Scientist: Which surface of the target, a PPOX class F420-dependent oxidoreductase from Actinomycetota, does this antibody Fv cover?

The target sequence is: MTTLSDEQAQLFLGKNFGTVATVRSDGSPHLTVLWLDWDGQNVVLNTAYGRAKPRHLQRDPRVTVTVFPPEDPYRYVSVSGTAELIDEGAAEHIHKLGKKYRGWDEYPLEPGERRVIIKVHAERIDAHGFSR

The starting design is: VH: DVQLQESGPSLVKPSQTLSLTCSVTGDSISYGYSSWIRKFPGNRLEYMGYVYVDGSTDYNPSLKSRISITRDTSKNQYYLDLNSVTTEDTATYYCANNNLRYWGQGTLVTVSA VL: DIVLTQSPATLSVTPGNSVSLSCRASQSITFHLHWYQQKSHESPRLLIKYATTRISGIPSRFSGSGSGTDFTLSINSVETEDFGMYFCQQSYKGPLTFGGGTKLEIK

Predicted starting complex, target first:
């Protein structure tokens, strides 16, 4: 039910970097920087198995993502909720992001690399600096 | 085309260690979470824990002092060791891949004197 | 631990009729609930992930609904191949837990 306005979603559709927080086994936050997407309903992220984010989210699905444009950091959006991990289409999705952020025709997957989508189901949106 | 197969003894004596192997074909265990689940008589399922691709583990607290899940990526196998078993550990043991999408056929292990 | 309570324990149905199976969580798990089918002498088969998303290859007569604490698996026009055990499972908070199951049997 909770969702972004079109203006807020533009921060995720643009080439801005996001900061994502996941929860370690001891409850402490783990923050990383990554590429962002928006599918019209949810914030969508991409990572690979073997990294910390899938490990954290398997145990505790809580996730928060914050984005701002570098030219105006006071105009920001923070989305908090829980993550759905999606294997299907993850390779296609990282190719889309590689094109968006780097202009690559094809994301350079390592041999044996397995991508995973993190779909954020928003429970709370904190936004600042937006018009009504 | 992902297949998992449990192997190991079907009978274990009380106080011994139950040791099982999961052999995986059609995909690599280097891609996610390698899990063990057991089903007791009476159809109660219990998630036992997993080993993640980086070697880290997460175990059901009810088993934490007795359980070890390890892997050998070169053989595409992972293992369950359950120490100090009792008759209450009699169950069908399953291995399953990440998100529990694909399961092995299960192997019945009976703990009996 | 999050307890999942499935009801009824046994559900008798004539093929062709529709049924609903209930799973109730001891606390909110939002949408982190999954449904499995297990037929005699087979391993569990994932049907629905994240409360509502049907797994590829699962017949459209299966559907999931609910959020928070109350979840339902619906089977429209039960077929003879559908008889067996059904389990719900949560992935909201470790350890992952399963419900006690509902046995779907021929009336």
């Amino acid at each position: 039910m909770t969702t972004l306005s079109d203006e807020q979603a533009q921060l995720f559709l643009g080439k801005n970097f996001g900061t994502v927080a996941t929860v370690r086994s001891d409850g402490s936050p783990h923050l990383t920087v990554l590429w962002l997407d928006w599918d019209g309903q949810n914030v969508v992220l991409n990572t690979a198995y073997g990294r910390a984010k899938p490990r954290h989210l398997q145990r505790d699905p809580r996730v928060t993502v914050t984005v701002f444009p570098p030219e105006d950091p006071y105009r920001y959006v923070s989305v908090s909720g829980t993550a759905e991990l999606i294997d299907e289409g993850a390779a296609e999705h990282i190719h889309k992001l590689g094109k968006k952020y780097r202009g690559w025709d094809e994301y350079p997957l390592e041999p044996g690399e397995r991508r995973v989508i993190i779909k954020v189901h928003a429970e709370r949106i904190d936004a600042h600096g937006f018009s009504r | 085309d992902v297949q998992l197969q449990e192997s190991g003894p079907s009978l274990v004596k009380p106080s011994q260690t139950l040791s099982l192997t999961c052999s995986v074909t059609g995909d690599s265990i280097s891609y996610g979470y390698s899990s063990w689940i057991r089903k007791f008589p009476g159809n109660r399922l219990e998630y036992m824990g997993y080993v993640y691709v980086d070697g880290s583990t997460d175990y059901n607290p009810s088993l934490k002092s007795r359980i070890s899940i390890t892997r050998d990526t070169s053989k595409n196998q992972y293992y369950l060791d359950l120490n100090s078993v009792t008759t209450e550990d009699t169950a069908t043991y399953y291995c399953a891949n990440n998100n529990l999408r694909y399961w092995g056929q299960g192997t019945l292990v009976t703990v009996s004197a | 631990d999050i307890v999942l309570t499935q009801s009824p324990a046994t559900l008798s149905v004539t093929p062709g009729n529709s049924v609903s199976l209930s799973c109730r969580a001891s606390q909110s798990i939002t949408f982190h609930l999954h449904w499995y089918q297990q037929k005699s002498h087979e391993s569990p088969r994932l049907l629905i992930k994240y409360a509502t998303t049907r797994i590829s290859g699962i017949p459209s007569r299966f559907s999931g609904s609910g959020s928070g604490t109350d979840f339902t698996l619906s089977i429209n026009s039960v077929e003879t191949e559908d008889f067996g055990m059904y389990f719900c499972q949560q992935s909201y908070k470790g350890p992952l837990t399963f419900g006690g199951g509902t046995k779907l049997e021929i009336k």

Colleague: It covers an arginine-bearing helix and the neighboring strands and loops. All structures and binding effects here are computed, not measured in a laboratory. Binder residues carry VH or VL, and the rest belong to the target. Numbering is sequential along each chain.

Scientist: The first step is VH Y31N, in CDR-H1, where the tyrosine rests against Arg114. What happens?

Colleague: It scores below the starting design, which remains our baseline, the best design so far. Asparagine still reaches Arg114, but probably offers the arginine less surface than a ring does.

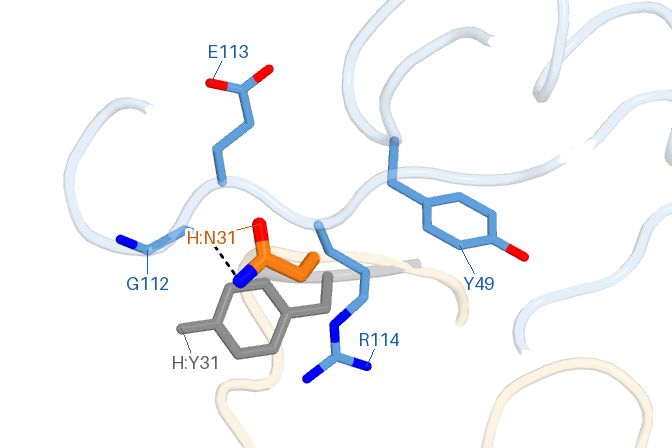
VH Y31N near Tyr49 and Arg114, with the old side chain gray, the new one orange and target residues blue. The close-ups each come from a single predicted structure, whose polar contacts are dashed; the text counts only contacts that most of the models share.

Scientist: Next come VH N99H, VL Y92R and VL G94S. The asparagine grazes Asp87, the tyrosine lies against Pro61, and the glycine hardly reaches Arg59.

Colleague: This is predicted to bind better, and all three mutations enter the baseline. VH His99 hydrogen-bonds to Tyr49 and Asp87 and meets Leu85. VL Arg92 contacts Thr82, though near the like-charged Arg62, while VL Ser94 only brushes Arg59. The histidine's contacts are a plausible explanation, but its effect isn't isolated.

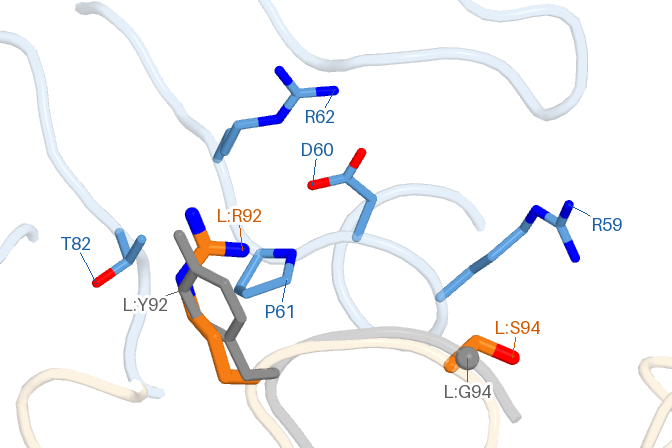
VL Y92R and VL G94S with Arg59, Pro61, Arg62 and Thr82.

Scientist: What about VH D27Y, VH Y33N and VL S91E? VH Asp27 forms a salt bridge with Arg114. VH Tyr33 touches Tyr49 and Gln58 and hydrogen-bonds to the Pro54 backbone, while VL Ser91 skims Pro61.

Colleague: That scores far below the baseline. No reliable binding arrangement emerges, so there are no new contacts to interpret. Giving up a salt bridge and a large side chain together may remove too much support.

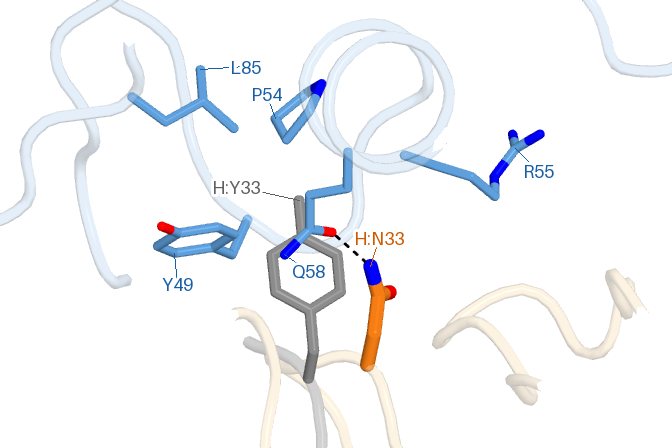
VH Y33N among Tyr49, Pro54 and Gln58.

Scientist: And VL S94F alone, where the serine in CDR-L3 scarcely meets Arg59?

Colleague: It scores above the baseline and is carried forward. Phenylalanine lies against Arg59, probably giving that long side chain a broad surface that neither glycine nor serine supplies.

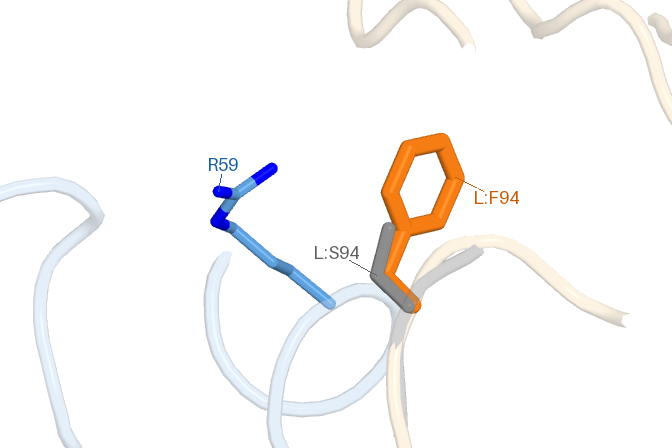
VL S94F beside Arg59.

Scientist: VH Y50Q replaces a CDR-H2 tyrosine that leans on Gln58. How does it fare?

Colleague: It is predicted to bind worse, so the tyrosine stays. Glutamine finds no lasting contact, and VH Tyr33 loses its hold on Tyr49 and Pro54. A ring at VH position 50 may therefore help arrange neighboring side chains.

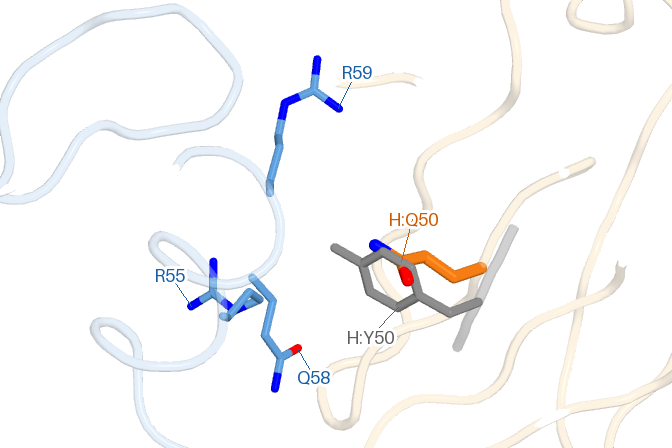
VH Y50Q with Arg55, Gln58 and Arg59.

Scientist: The next step combines VH Y50R, VH Y52N and VL Y50K. VH Tyr50 touches Gln58. VH Tyr52 hydrogen-bonds to the Gly50 and Arg51 backbone and nestles against Gly50, Pro54 and Arg55. VL Tyr50 covers Glu84 and bonds to the Leu85 backbone.

Colleague: The combination scores far below the baseline, and its placement is uncertain. I suspect both the loss of the rings and the added positive charge near an arginine-rich helix, but cannot separate them.

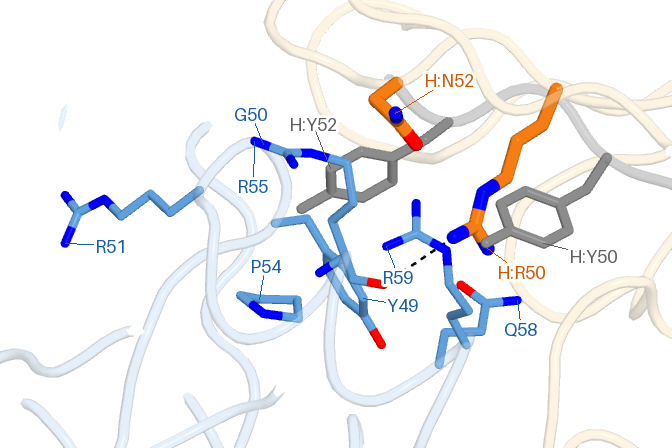
VH Y52N and VH Y50R near Gly50, Arg51, Arg55 and Gln58.

Scientist: How about VH Y31H with VH D58G? In this baseline the tyrosine touches Tyr49 and Arg114, and the aspartate lies against Arg59 in a salt bridge.

Colleague: The pair is predicted to bind far worse and is dropped. Histidine retains both partners, but glycine hardly reaches Arg59. Elsewhere, VL Phe31 loses Glu84, and VL Tyr50 loses its bond to Leu85. The missing salt bridge is a likely cause, although the histidine could contribute.

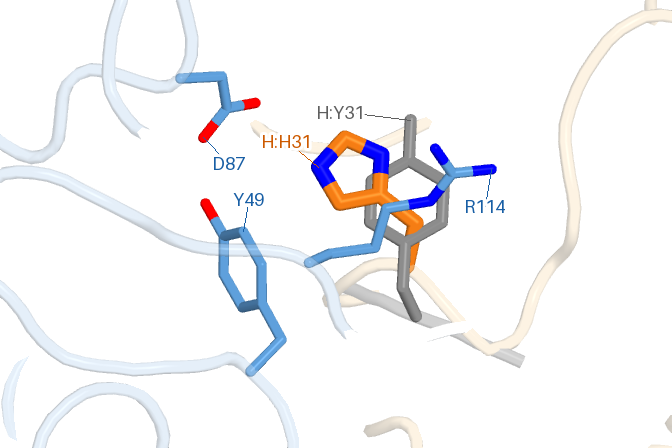
VH Y31H alongside Tyr49, Asp87 and Arg114.

Scientist: Now VH Y50R comes with VH H99F. The tyrosine contacts Gln58, and the CDR-H3 histidine bonds to Tyr49 and touches Leu85.

Colleague: They score far below the baseline, and the Fv shifts on the target. VH Arg50 only grazes Gln58 and Arg59. VH Phe99 touches Tyr49 and Leu85 without the hydrogen bond, and VH Tyr33 loses Tyr49 and Pro54. Repulsion from Arg59 and the lost polar contacts could both matter.

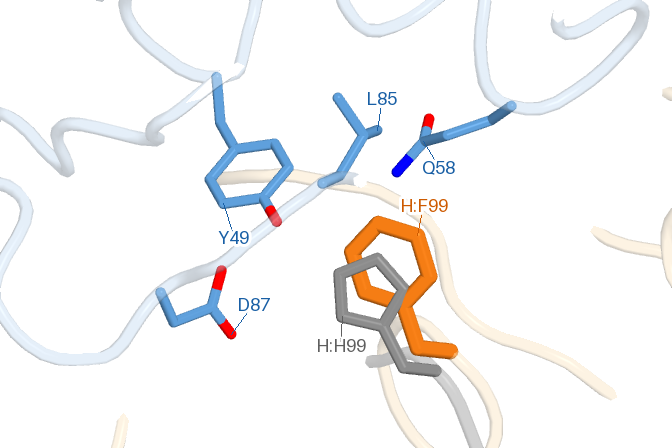
VH H99F with Tyr49, Gln58, Leu85 and Asp87.

Scientist: What of VH Y33I, VH D54K and VL F94I? The tyrosine engages Tyr49, Pro54 and Gln58, the aspartate pairs with Arg55, and the phenylalanine covers Arg59.

Colleague: This variant is predicted to bind far worse, so the baseline holds. It cannot be placed with confidence. Lysine would turn attraction to Arg55 into repulsion, which seems a likely cost, though the isoleucines may share responsibility.

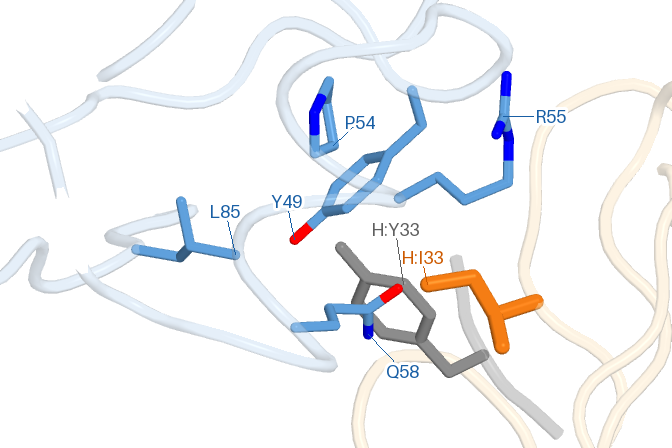
VH Y33I near Tyr49, Pro54, Arg55 and Gln58.

Scientist: Then there are VH S56Q, VH H99N and VL R92I. The serine brushes Arg55, the histidine holds Tyr49 and Leu85, and the arginine touches Thr82 beside Arg62.

Colleague: The set scores below the baseline and isn't kept. VH Gln56 gains packing and a hydrogen bond with Arg55, and VL Ile92 meets Pro61. However, VH Asn99 only skims Tyr49 and Gln58, VH Tyr50 loses Gln58, and VH Tyr52 loses Pro54. Those losses apparently outweigh both the new contacts and the removal of a like-charge pair.

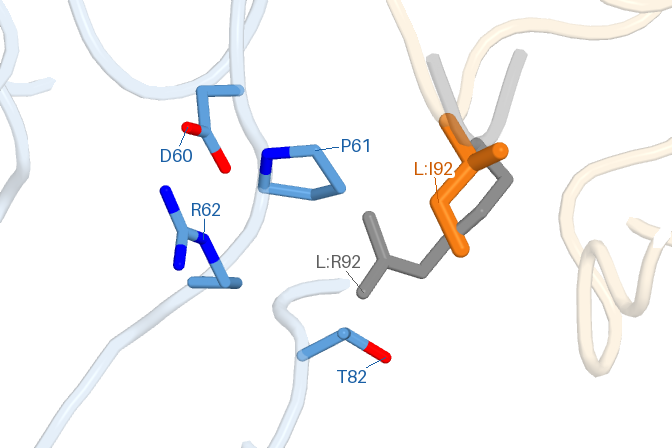
VL R92I among Pro61, Arg62 and Thr82.

Scientist: What do VH G32L and VH Y33V do? The glycine lightly touches Tyr49, while the tyrosine spans Tyr49, Pro54 and Gln58.

Colleague: Predicted binding is worse, leaving the baseline unchanged. VH Leu32 has no consistent partner, and VH Val33 keeps only Gln58. VH Tyr52 gains contacts with Gln58 and the Arg55 backbone, and VH Val53 with Gly50. But VH Asn98 loses its hydrogen bonds to Tyr49 and Asp87, and VH His99 leaves Leu85, suggesting that the pair unsettles CDR-H3.

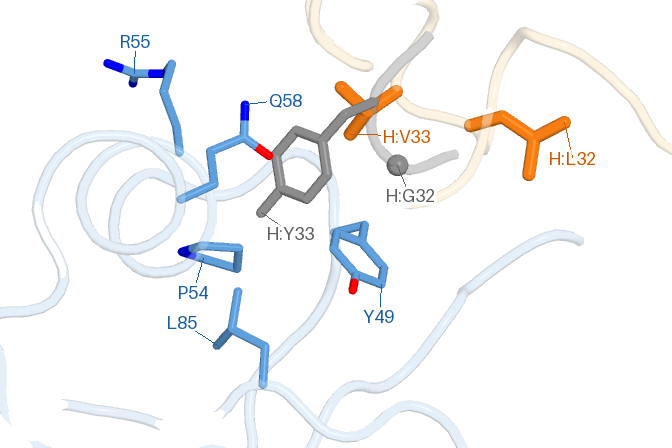
VH Y33V and VH G32L with Tyr49, Pro54 and Gln58.

Scientist: And VL Y50T with VL F94Y? The CDR-L2 tyrosine engages Glu84 and the Leu85 backbone, and the phenylalanine rests on Arg59.

Colleague: Together they score below the baseline, and neither stays. Threonine touches and hydrogen-bonds to Glu84 but misses Leu85, while VL Tyr94 still covers Arg59. VH His99 gains a bond to Asp87, and VL Phe31 loses Glu84. Threonine may be too short to span this strand, though the added hydroxyl at VL position 94 could also matter.

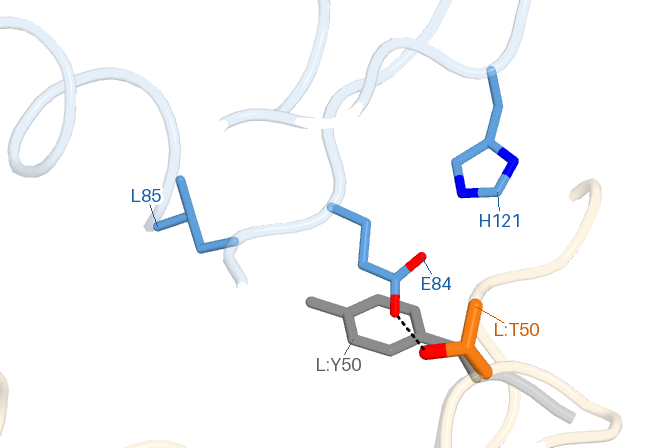
VL Y50T beside Glu84, Leu85 and His121.

Scientist: Next are VH Y33L and VH Y50H. Both tyrosines touch Gln58, and VH Tyr33 also contacts Tyr49 and Pro54, bonding to the proline's backbone.

Colleague: The pair is predicted to bind better and becomes the baseline. VH Leu33 keeps Gln58, while VH His50 makes no persistent target contact. Gln58 now also hydrogen-bonds to VH Asn98 and meets VH His99, although VH Asn98 loses Asp87 and VH Tyr52 loses Pro54. Perhaps these smaller side chains let CDR-H3 settle around Gln58 while preserving a ring at VH position 50. Neither mutation can be credited alone.

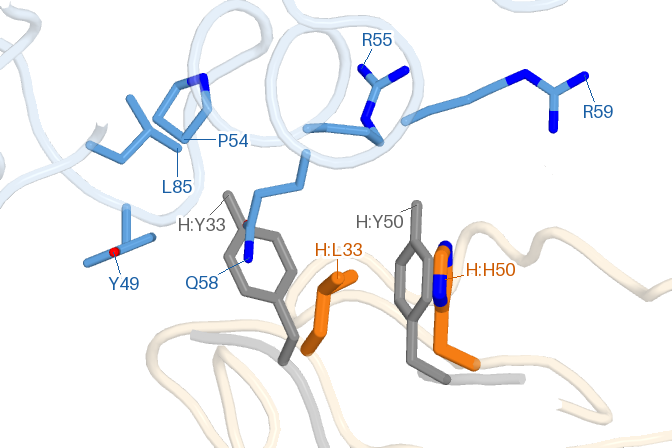
VH Y33L and VH Y50H near Tyr49, Pro54, Gln58 and Arg59.

Scientist: What follows from VH Y52E, VH S56E and VL F31N? The tyrosine holds the Gly50 and Arg51 backbone and touches Arg55, which the serine grazes. The phenylalanine lies against Glu84 and His121.

Colleague: That step scores far below the baseline and yields no trustworthy arrangement. Glutamates might seem suited to Arg55, but their charge probably cannot replace the aromatic packing and backbone hydrogen bonds.

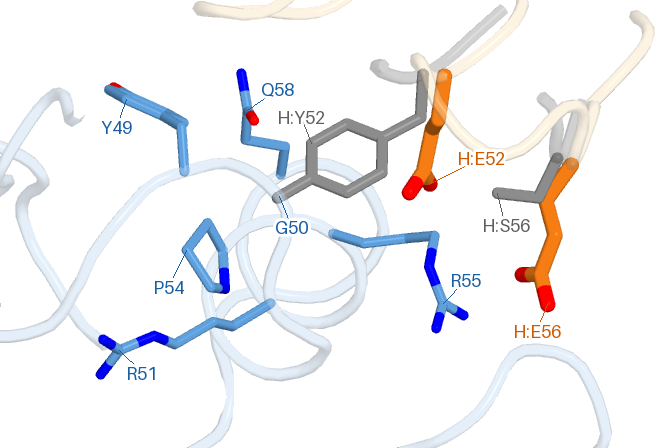
VH Y52E and VH S56E, laid onto the earlier design's pose, with Gly50, Arg51 and Arg55.

Scientist: How about VH S28F, VH S56G and VH D58W? The serines make glancing contact with Arg114 and Arg55, respectively, and the aspartate pairs with Arg59.

Colleague: Predicted binding is far worse, and the baseline stands. With no dependable placement, contacts cannot explain the result. Still, both steps that remove VH Asp58 score far lower, which hints that its salt bridge matters.

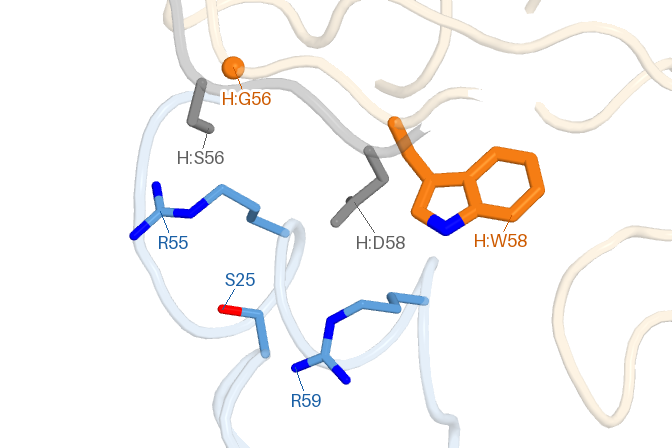
VH D58W and VH S56G with Ser25, Arg55 and Arg59.

Scientist: Which design comes out best overall?

Colleague: The one carrying VH Y33L, Y50H and N99H with VL Y92R and G94F. It scores far above the start, and its interface is confidently predicted.

Its sequence is: VH: DVQLQESGPSLVKPSQTLSLTCSVTGDSISYGLSSWIRKFPGNRLEYMGHVYVDGSTDYNPSLKSRISITRDTSKNQYYLDLNSVTTEDTATYYCANNHLRYWGQGTLVTVSA VL: DIVLTQSPATLSVTPGNSVSLSCRASQSITFHLHWYQQKSHESPRLLIKYATTRISGIPSRFSGSGSGTDFTLSINSVETEDFGMYFCQQSRKFPLTFGGGTKLEIK

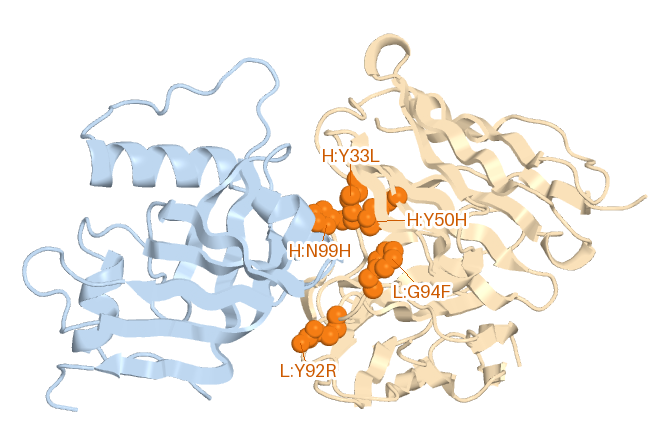
The whole final complex, with the target pale blue, the binder pale orange and side chains that differ from the start as orange spheres.

Scientist: So what does this target want from a binder?

Colleague: The predictions favor acids and rings facing its arginines. VH Asp27, Asp54 and Asp58 pair with Arg114, Arg55 and Arg59, respectively, while VH Tyr31, VH Tyr52 and VL Phe94 lie against those same side chains. Tyrosine suits VH position 52 and VL position 50, where it both packs and reaches the target's backbone. Polar VH Asn98 and His99 engage Tyr49 and Gln58, with VH Leu33 and His50 favored as a pair. Along the strands, VL Phe31 covers Glu84 and His121, and VL His32 bonds to Thr82. VL Lys49 pairs with nearby Glu88, though those last two binder positions are never varied.

The predictions disfavor asparagine at VH position 31 and glutamine at VH position 50. On the less certain evidence of combined mutations, they also argue against placing positive charge opposite Arg55 or Arg59, removing the aspartates or the rings at VH position 52 and VL position 50, and sacrificing CDR-H3's hydrogen bonds to Tyr49.